Nanobody variants against a Flavobacteriaceae DUF2007 protein

A lone arginine on a strand marks this site on the DUF2007 domain-containing protein from Flavobacteriaceae. The site also takes in a helix bearing both nonpolar and acidic side chains, and the loop that follows it. All structures and binding outcomes here are computed predictions, with no measurement behind them.

Target sequence: MENKDYIRIFTGSDIQGTFIKSKLEEVGISPIIKNETESARLAGFGPSVVNQVQIFVHKDEHTAALEILATVDGGVN

Starting nanobody: QLQLVESGGGLVQAGGSMRLSCAASRNIEYMEVGWHRQAPGKQRELVAKIIVSVPKYADSVKGRFTISRDNTKNTVYLQMNSLKVEDTAVYYCAAIDYAEGRQYWGQGTQVTVSS

In silico complex, binder last:
């Protein structure tokens, strides 16, 4: 991550990432999504890595985004 | 490379109080941190967790236990009040770094509640 104004808040499956993205958007946060498996495939690397996504938000949205993560992590059931 | 060390466990009489501490080897401010417990013959269960300022509790401890954190000391606390014999377990500190996709555990501390 090269931009100091954006912070990674999640690395995990694309299924979890899609859900987290939608929850962030519901509250007006527009995250940046990186798909590492797709990037490796396009560069010619073998698929030794399960589909993973990274989610970044602006540092001003960091606290709010983490609270959204708390709502989607299953919590105490 | 995150080390979690629990302390504060021991023997306590039913109805009493006890405070557990979990010292982290580095900043845990933006991680989900919490406490799990495992009683003899039972599965490990979540007791309490907190991310930033949002705590969540198992139904069995709501109103009796309070999780808190001091980010200047990289420390997480579990205040346990109105203790019951059923609270007897090994208590484990845990931290989840969602940014890295990694989870960390402490070694556990025994809490024994006598009647």
């Amino acid at each position: 991550m090269e931009n100091k104004d954006y912070i990674r808040i999640f690395t995990g499956s694309d299924i979890q990432g899609t859900f987290i993205k939608s929850k962030l958007e519901e509250v007006g946060i527009s995250p940046i999504i990186k798909n590492e498996t797709e990037s490796a495939r396009l560069a010619g690397f073998g698929p030794s890595v399960v589909n993973q996504v990274q989610i970044f938000v602006h540092k001003d949205e960091h606290t709010a985004a983490l609270e959204i993560l708390a709502t989607v992590d299953g919590g105490v059931n | 490379q995150l080390q979690l060390v629990e302390s504060g466990g021991g023997l306590v009489q039913a109805g009493g109080s006890m405070r557990l501490s979990c010292a982290a080897s580095r900043n845990i401010e933006y991680m989900e941190v919490g406490w799990h417990r495992q009683a003899p013959g039972k599965q490990r269960e979540l007791v309490a967790k907190i991310i930033v300022s949002v705590p969540k509790y198992a139904d069995s401890v709501k109103g009796r236990f309070t999780i808190s954190r001091d980010n200047t000391k990289n420390t997480v606390y579990l205040q346990m009040n109105s203790l019951k014999v059923e609270d007897t377990a090994v208590y484990y500190c845990a931290a989840i770094d969602y940014a890295e996709g990694r989870q960390y555990w402490g070694q556990g501390t025994q809490v024994t509640v006598s009647s």

Residues are numbered sequentially along each chain, not by an antibody scheme. Every edit is to the binder, and each mutant is built on and compared with the best design so far, initially the starting nanobody.

1. Problem: Judge the mutant with V52I in CDR2 and G101L in CDR3: does predicted binding drop? Solution: Yes, it drops. Binder V52 rests against target L66, while G101 only grazes target T11. The larger side chains may crowd the interface, but the mutant has no reliable pose and neither edit can be blamed alone. Both are discarded.

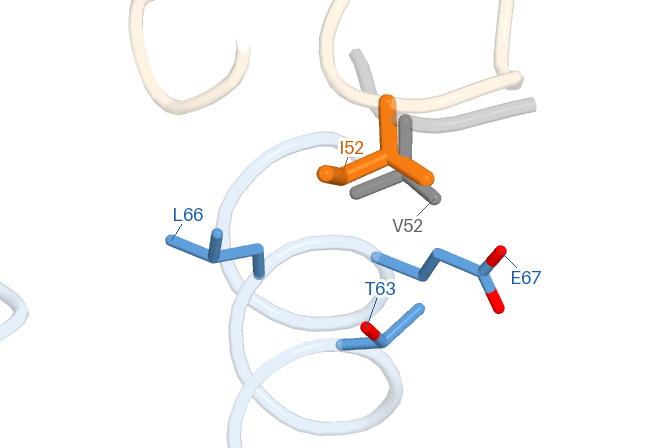
V52I is shown with target T63, L66 and E67, with the old side chain gray, the new one orange and target residues blue. Each close-up shows one of several predicted models, with close polar atoms joined by dashes; the text follows the consensus of the predictions, so the two can differ.

2. Problem: In the computational model, do the CDR2 edits I51S and V54R tighten or loosen the complex? Solution: They loosen it greatly and are not kept. Binder I51 lies against target L66 and A70, and V54 against target E67. The mutant cannot be placed with confidence. Serine may give up nonpolar contact, or arginine may fit poorly despite the nearby acid.

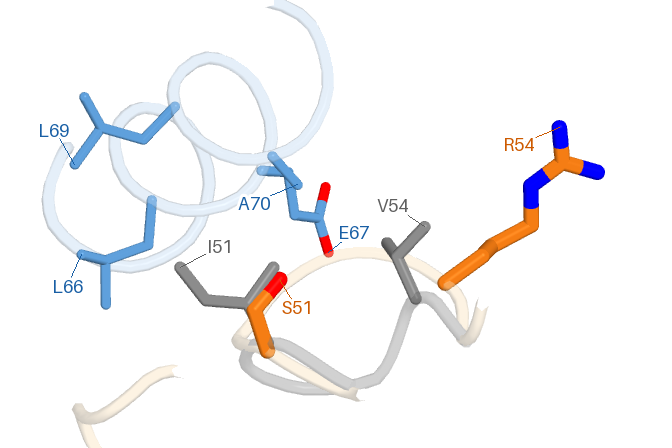
I51S and V54R are laid onto the earlier pose beside target L66, E67, L69 and A70.

3. Problem: True or false: I51F with S53K, both in CDR2, would cost the binder some predicted binding. Solution: True, much is lost, and the pair is discarded. Binder I51 meets target L66 and A70, whereas S53 only brushes target E67. An aromatic ring may be too bulky against the helix, though no dependable pose confirms this and the lysine could contribute.

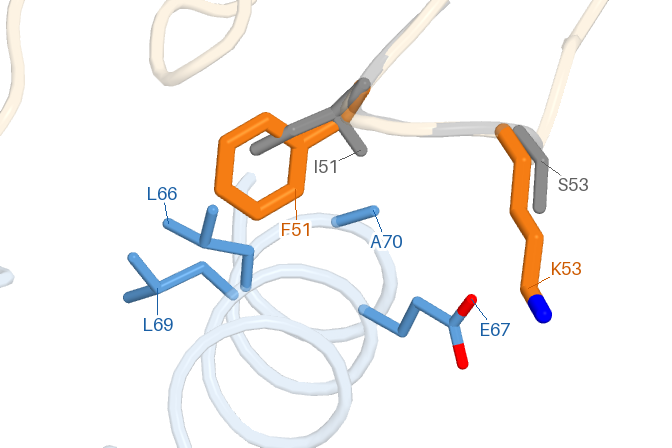
I51F and S53K are overlaid on the earlier pose with target L66, E67, L69 and A70.

4. Problem: Judge the Y98V mutant, in CDR3: does predicted binding drop? Solution: Yes, it drops sharply, so tyrosine stays. Binder Y98 forms a backbone-to-backbone hydrogen bond with target T11 and leans on target L69. The mutant's placement is uncertain, but short, branched valine probably cannot reach from the strand to the helix as the ring does.

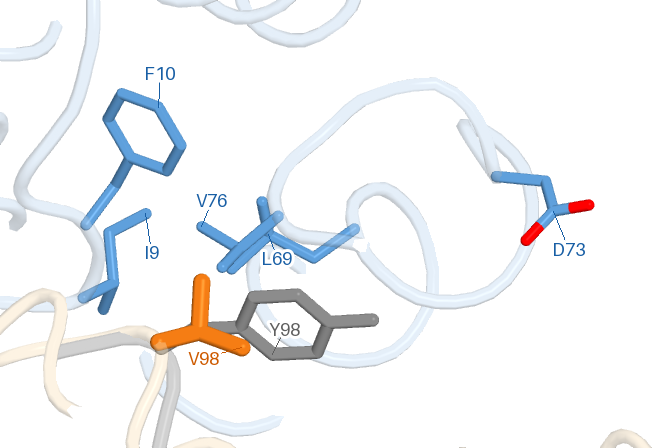
Y98V is shown with target I9, F10, L69, D73 and V76.

5. Problem: Do A58F in CDR2 and Y98V together tighten or loosen the modelled complex? Solution: They loosen it greatly, and neither is kept. Binder A58 scarcely reaches target V76, and no trustworthy pose shows what phenylalanine does there. Y98V alone does similar damage, so losing the ring against target L69 is a likely explanation.

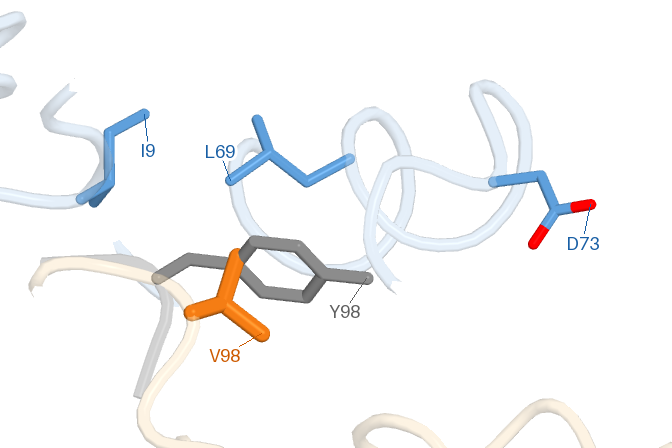
Y98V is shown with target I9, L69 and D73.

6. Problem: True or false: the CDR3 edits A99L and G101A would cost some predicted binding. Solution: True, the loss is large, and both are set aside. Binder A99 nestles against target R8 and I9, with backbone hydrogen bonds to target R8 and T11, while G101 makes little contact. Leucine may not fit so close to the strand, but the edits are not separated and the new pose is unresolved.

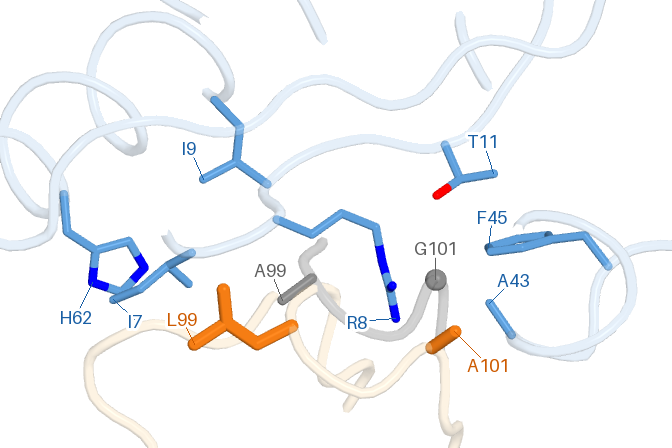
A99L and G101A are shown with target residues including R8, I9 and T11.

7. Problem: Judge the G101N mutant: does predicted binding drop? Solution: No, it holds steady. Asparagine settles against target T11, which glycine hardly reaches. This CDR3 position evidently has room for a side chain, but the added contact brings no clear benefit, and glycine stays.

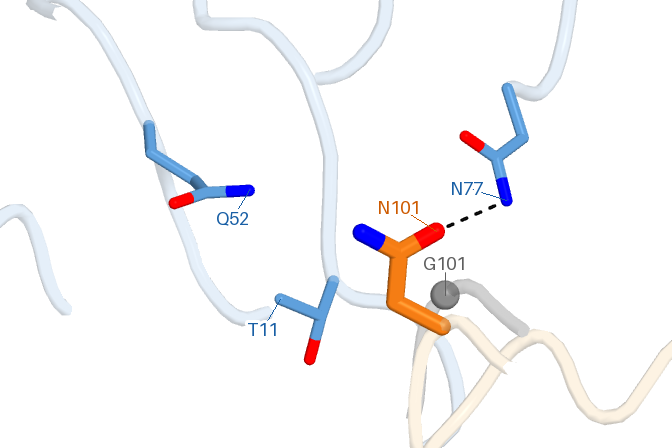
G101N is shown with target T11, Q52 and N77.

8. Problem: In the computational model, does K49N in CDR2 tighten or loosen the complex? Solution: Neither; it is about unchanged, and lysine stays. Binder K49 forms a salt bridge with target D73 and touches target G75, whereas asparagine only skims G75. The bridge seems to add little, perhaps because pairing charges means stripping water from them.

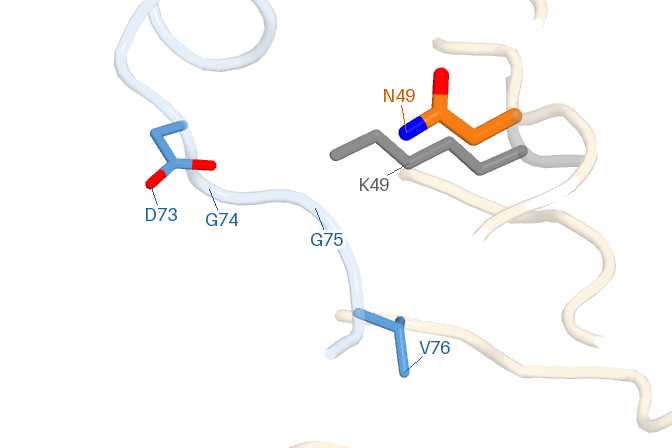
K49N is shown with target D73, G74, G75 and V76.

9. Problem: True or false: Y30H in CDR1 with K49H would cost some predicted binding. Solution: True, binding is lost, and the pair is discarded. Binder Y30 covers target H62 and L66, and K49 pairs with target D73. The mutant has no reliable pose. Since K49N is tolerated, suspicion falls on the smaller, more polar ring at position 30, though neither histidine is tested alone.

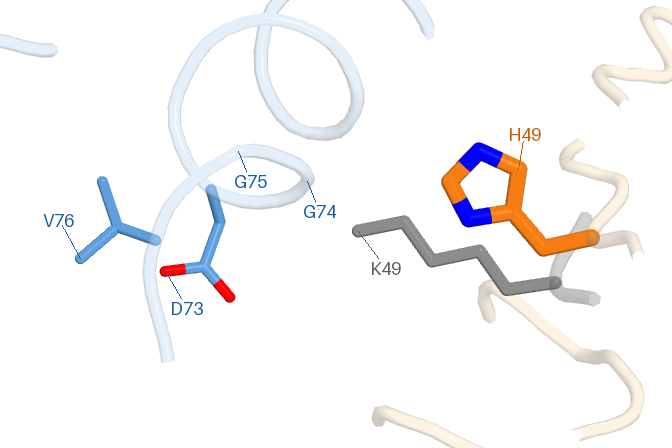
K49H is shown with target D73, G74, G75 and V76.

10. Problem: Judge the Y30I mutant: does predicted binding drop? Solution: Yes, it drops steeply, so tyrosine stays. The edit removes the ring lying on target H62 and L66, and no convincing pose remains. Hydrophobicity alone appears insufficient, and this patch probably suits tyrosine's reach and broad, flat face.

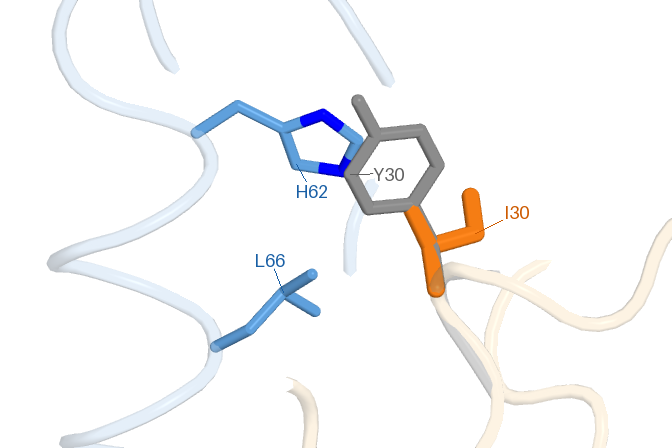
Y30I is laid onto the earlier pose beside target H62 and L66.

11. Problem: Does E32Y in CDR1 tighten or loosen the modelled complex? Solution: Neither; predicted binding is about the same, and the edit is not kept. Binder E32 sits near target D73, another negative charge. Tyrosine instead hydrogen-bonds to the backbone of target L66 and A70 and contacts L69 and A70. The pose also shifts, so accommodating the ring may offset these gains.

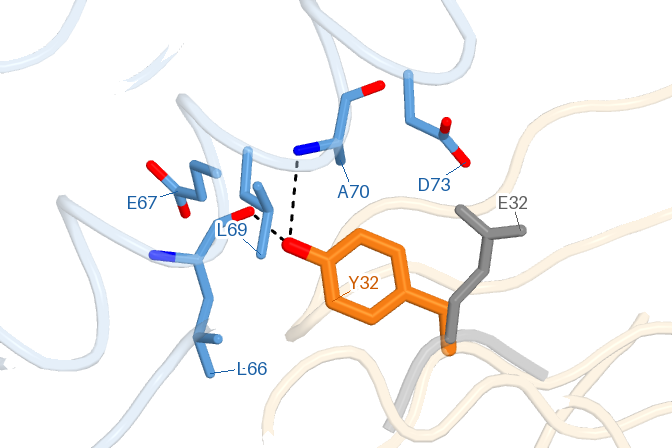
E32Y is shown with target L66, E67, L69, A70 and D73.

12. Problem: True or false: E32S would cost some predicted binding. Solution: False; it gains binding and becomes the best design so far. Serine removes the negative charge near target D73 and only grazes target N77, while binder I96 gains contact with N77. A plausible reading is that serine relieves repulsion without the bulk that tyrosine brings.

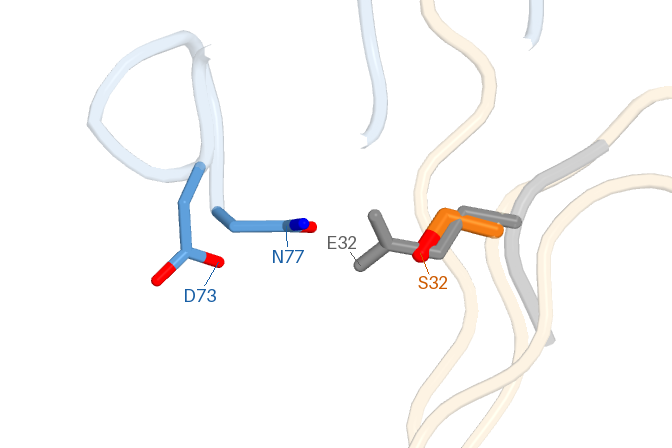
E32S is shown with target D73 and N77.

13. Problem: Judge Y98N, made on the E32S design: does predicted binding drop? Solution: Yes, it drops, and tyrosine stays. Asparagine preserves the backbone hydrogen bond with target T11 but loses target L69, and binder V54 parts from target E67. As with Y98V, the ring seems to matter, and here the backbone bond does not make up for its absence.

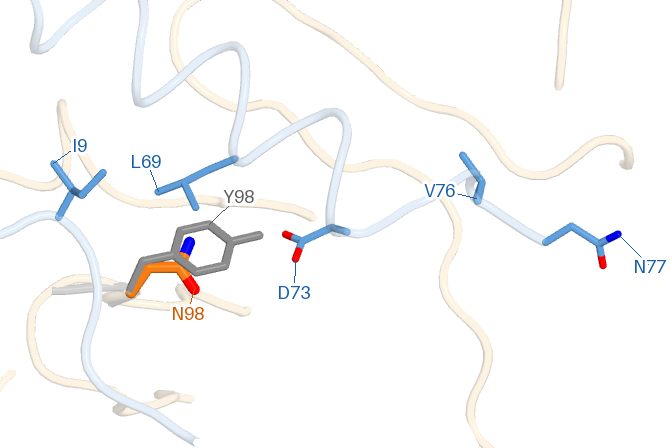
Y98N is shown with target I9, L69, D73, V76 and N77.

14. Problem: In the computational model, does A99V tighten or loosen the complex? Solution: It loosens it greatly and is discarded. Binder A99 fits against target R8 and I9, hydrogen-bonds to target R8 and T11, and in this design also pairs backbone to backbone with I9. The mutant's pose is uncertain, but valine's extra methyl groups may obstruct that close approach.

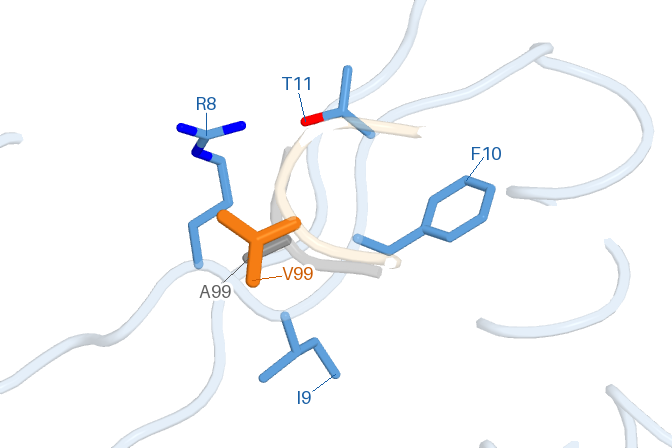
A99V is shown with target R8, I9, F10 and T11.

15. Problem: True or false: V52L in CDR2 with I96N in CDR3 would cost some predicted binding. Solution: False; it gains binding, and both edits join E32S. Leucine keeps valine's contact with target L66 and extends to target T63. Binder I96 touches target V76 and N77, whereas asparagine has no stable partner on the target, and binder Y98 gains contact with target D73. Wider coverage of the helix may help, but the credit cannot be divided between the edits.

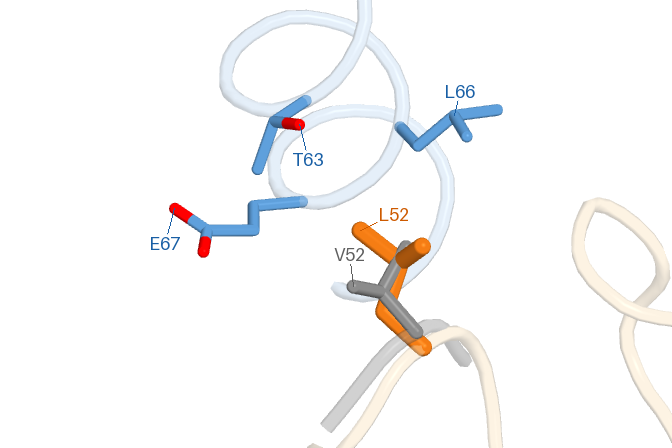
V52L is shown with target T63, L66 and E67.

16. Problem: Judge the I51L mutant: does predicted binding drop? Solution: No, it climbs, giving a new best design so far. The side chain moves from target L66 and A70 to L69 and A70. Binder V54 also gains target A70, although binder Y98 loses its packing and a hydrogen bond with target D73. Leucine and isoleucine are the same size, so the benefit probably comes from shape.

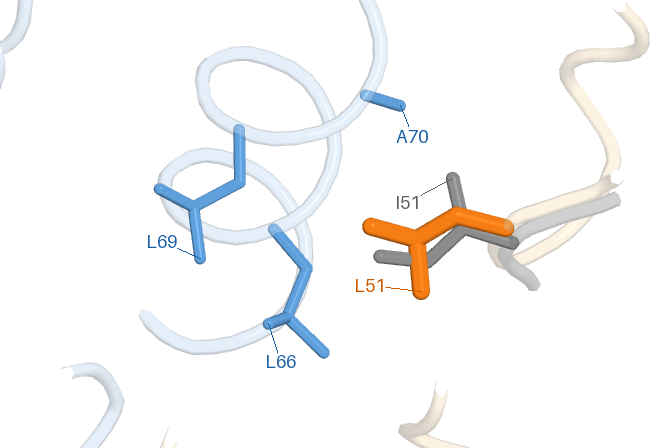
I51L is shown with target L66, L69 and A70.

17. Problem: Does L52E tighten or loosen the modelled complex? Solution: Neither; it is about unchanged, and leucine stays. Glutamate keeps the contacts with target T63 and L66 and adds E67. Binder Y98 gains a hydrogen bond to target D73, and binder K49 gains one to that residue's backbone. Glutamate's carbon chain may stand in for leucine, with its charge near target E67 perhaps cancelling the gains.

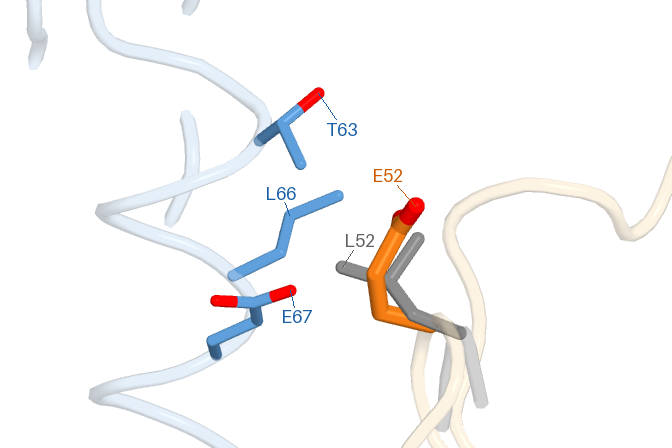
L52E is shown with target T63, L66 and E67.

18. Problem: True or false: A99V, now on the design carrying I51L, would cost some predicted binding. Solution: True, binding is lost, and alanine stays. Valine retains the hydrogen bonds to target R8 and T11 and the packing on R8 and I9, but loses the backbone pairing with I9. Binder L52 trades target T63 for E67, and binder Y98 gains target F10. Again, added bulk seems to disturb the fit along the strand.

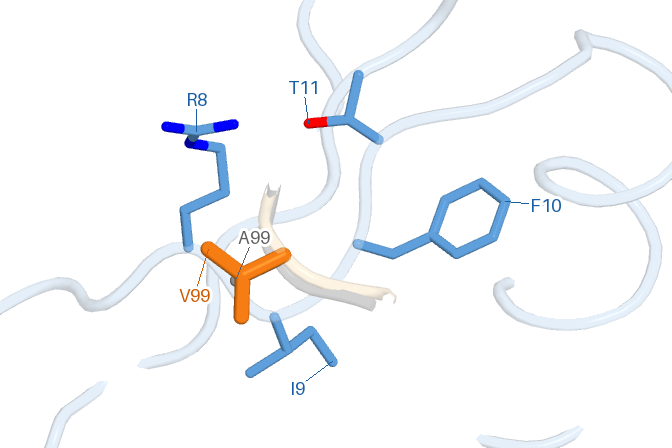
A99V is shown with target R8, I9, F10 and T11.

The best design overall carries E32S, I51L, V52L and I96N. It ranks far above the start in predicted binding, and its interface is modelled with moderate confidence.

Final nanobody: QLQLVESGGGLVQAGGSMRLSCAASRNIEYMSVGWHRQAPGKQRELVAKILLSVPKYADSVKGRFTISRDNTKNTVYLQMNSLKVEDTAVYYCAANDYAEGRQYWGQGTQVTVSS

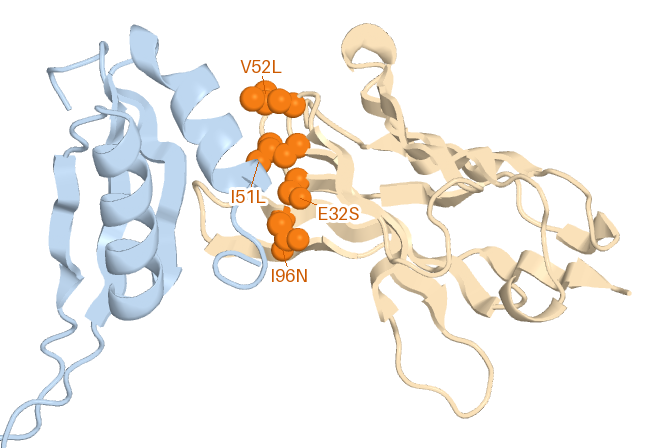
The whole final complex is shown with the target pale blue, the binder pale orange and side chains that differ from the start as orange spheres.

Along the target's strand, the predictions favor a binder whose CDR3 backbone pairs with target I9 and T11, with a small alanine at binder position 99 and a tyrosine at 98 that reaches target L69 and V76. Along the helix, they favor binder Y30 over target H62 and L66, and a nonpolar CDR2 patch of L51, L52 and V54 across target T63, L66, L69 and A70. Binder position 52 also accepts glutamate, and its leucine improves on valine in a mutant that also carries I96N.

A small, neutral serine does best of the residues tried at binder position 32, while the salt bridge from binder K49 appears dispensable. The predictions argue against an acid at 32, extra bulk at 99 and smaller replacements for the tyrosines at 30 and 98. Serine and phenylalanine at 51 also look unfavorable, though each is seen only alongside another edit.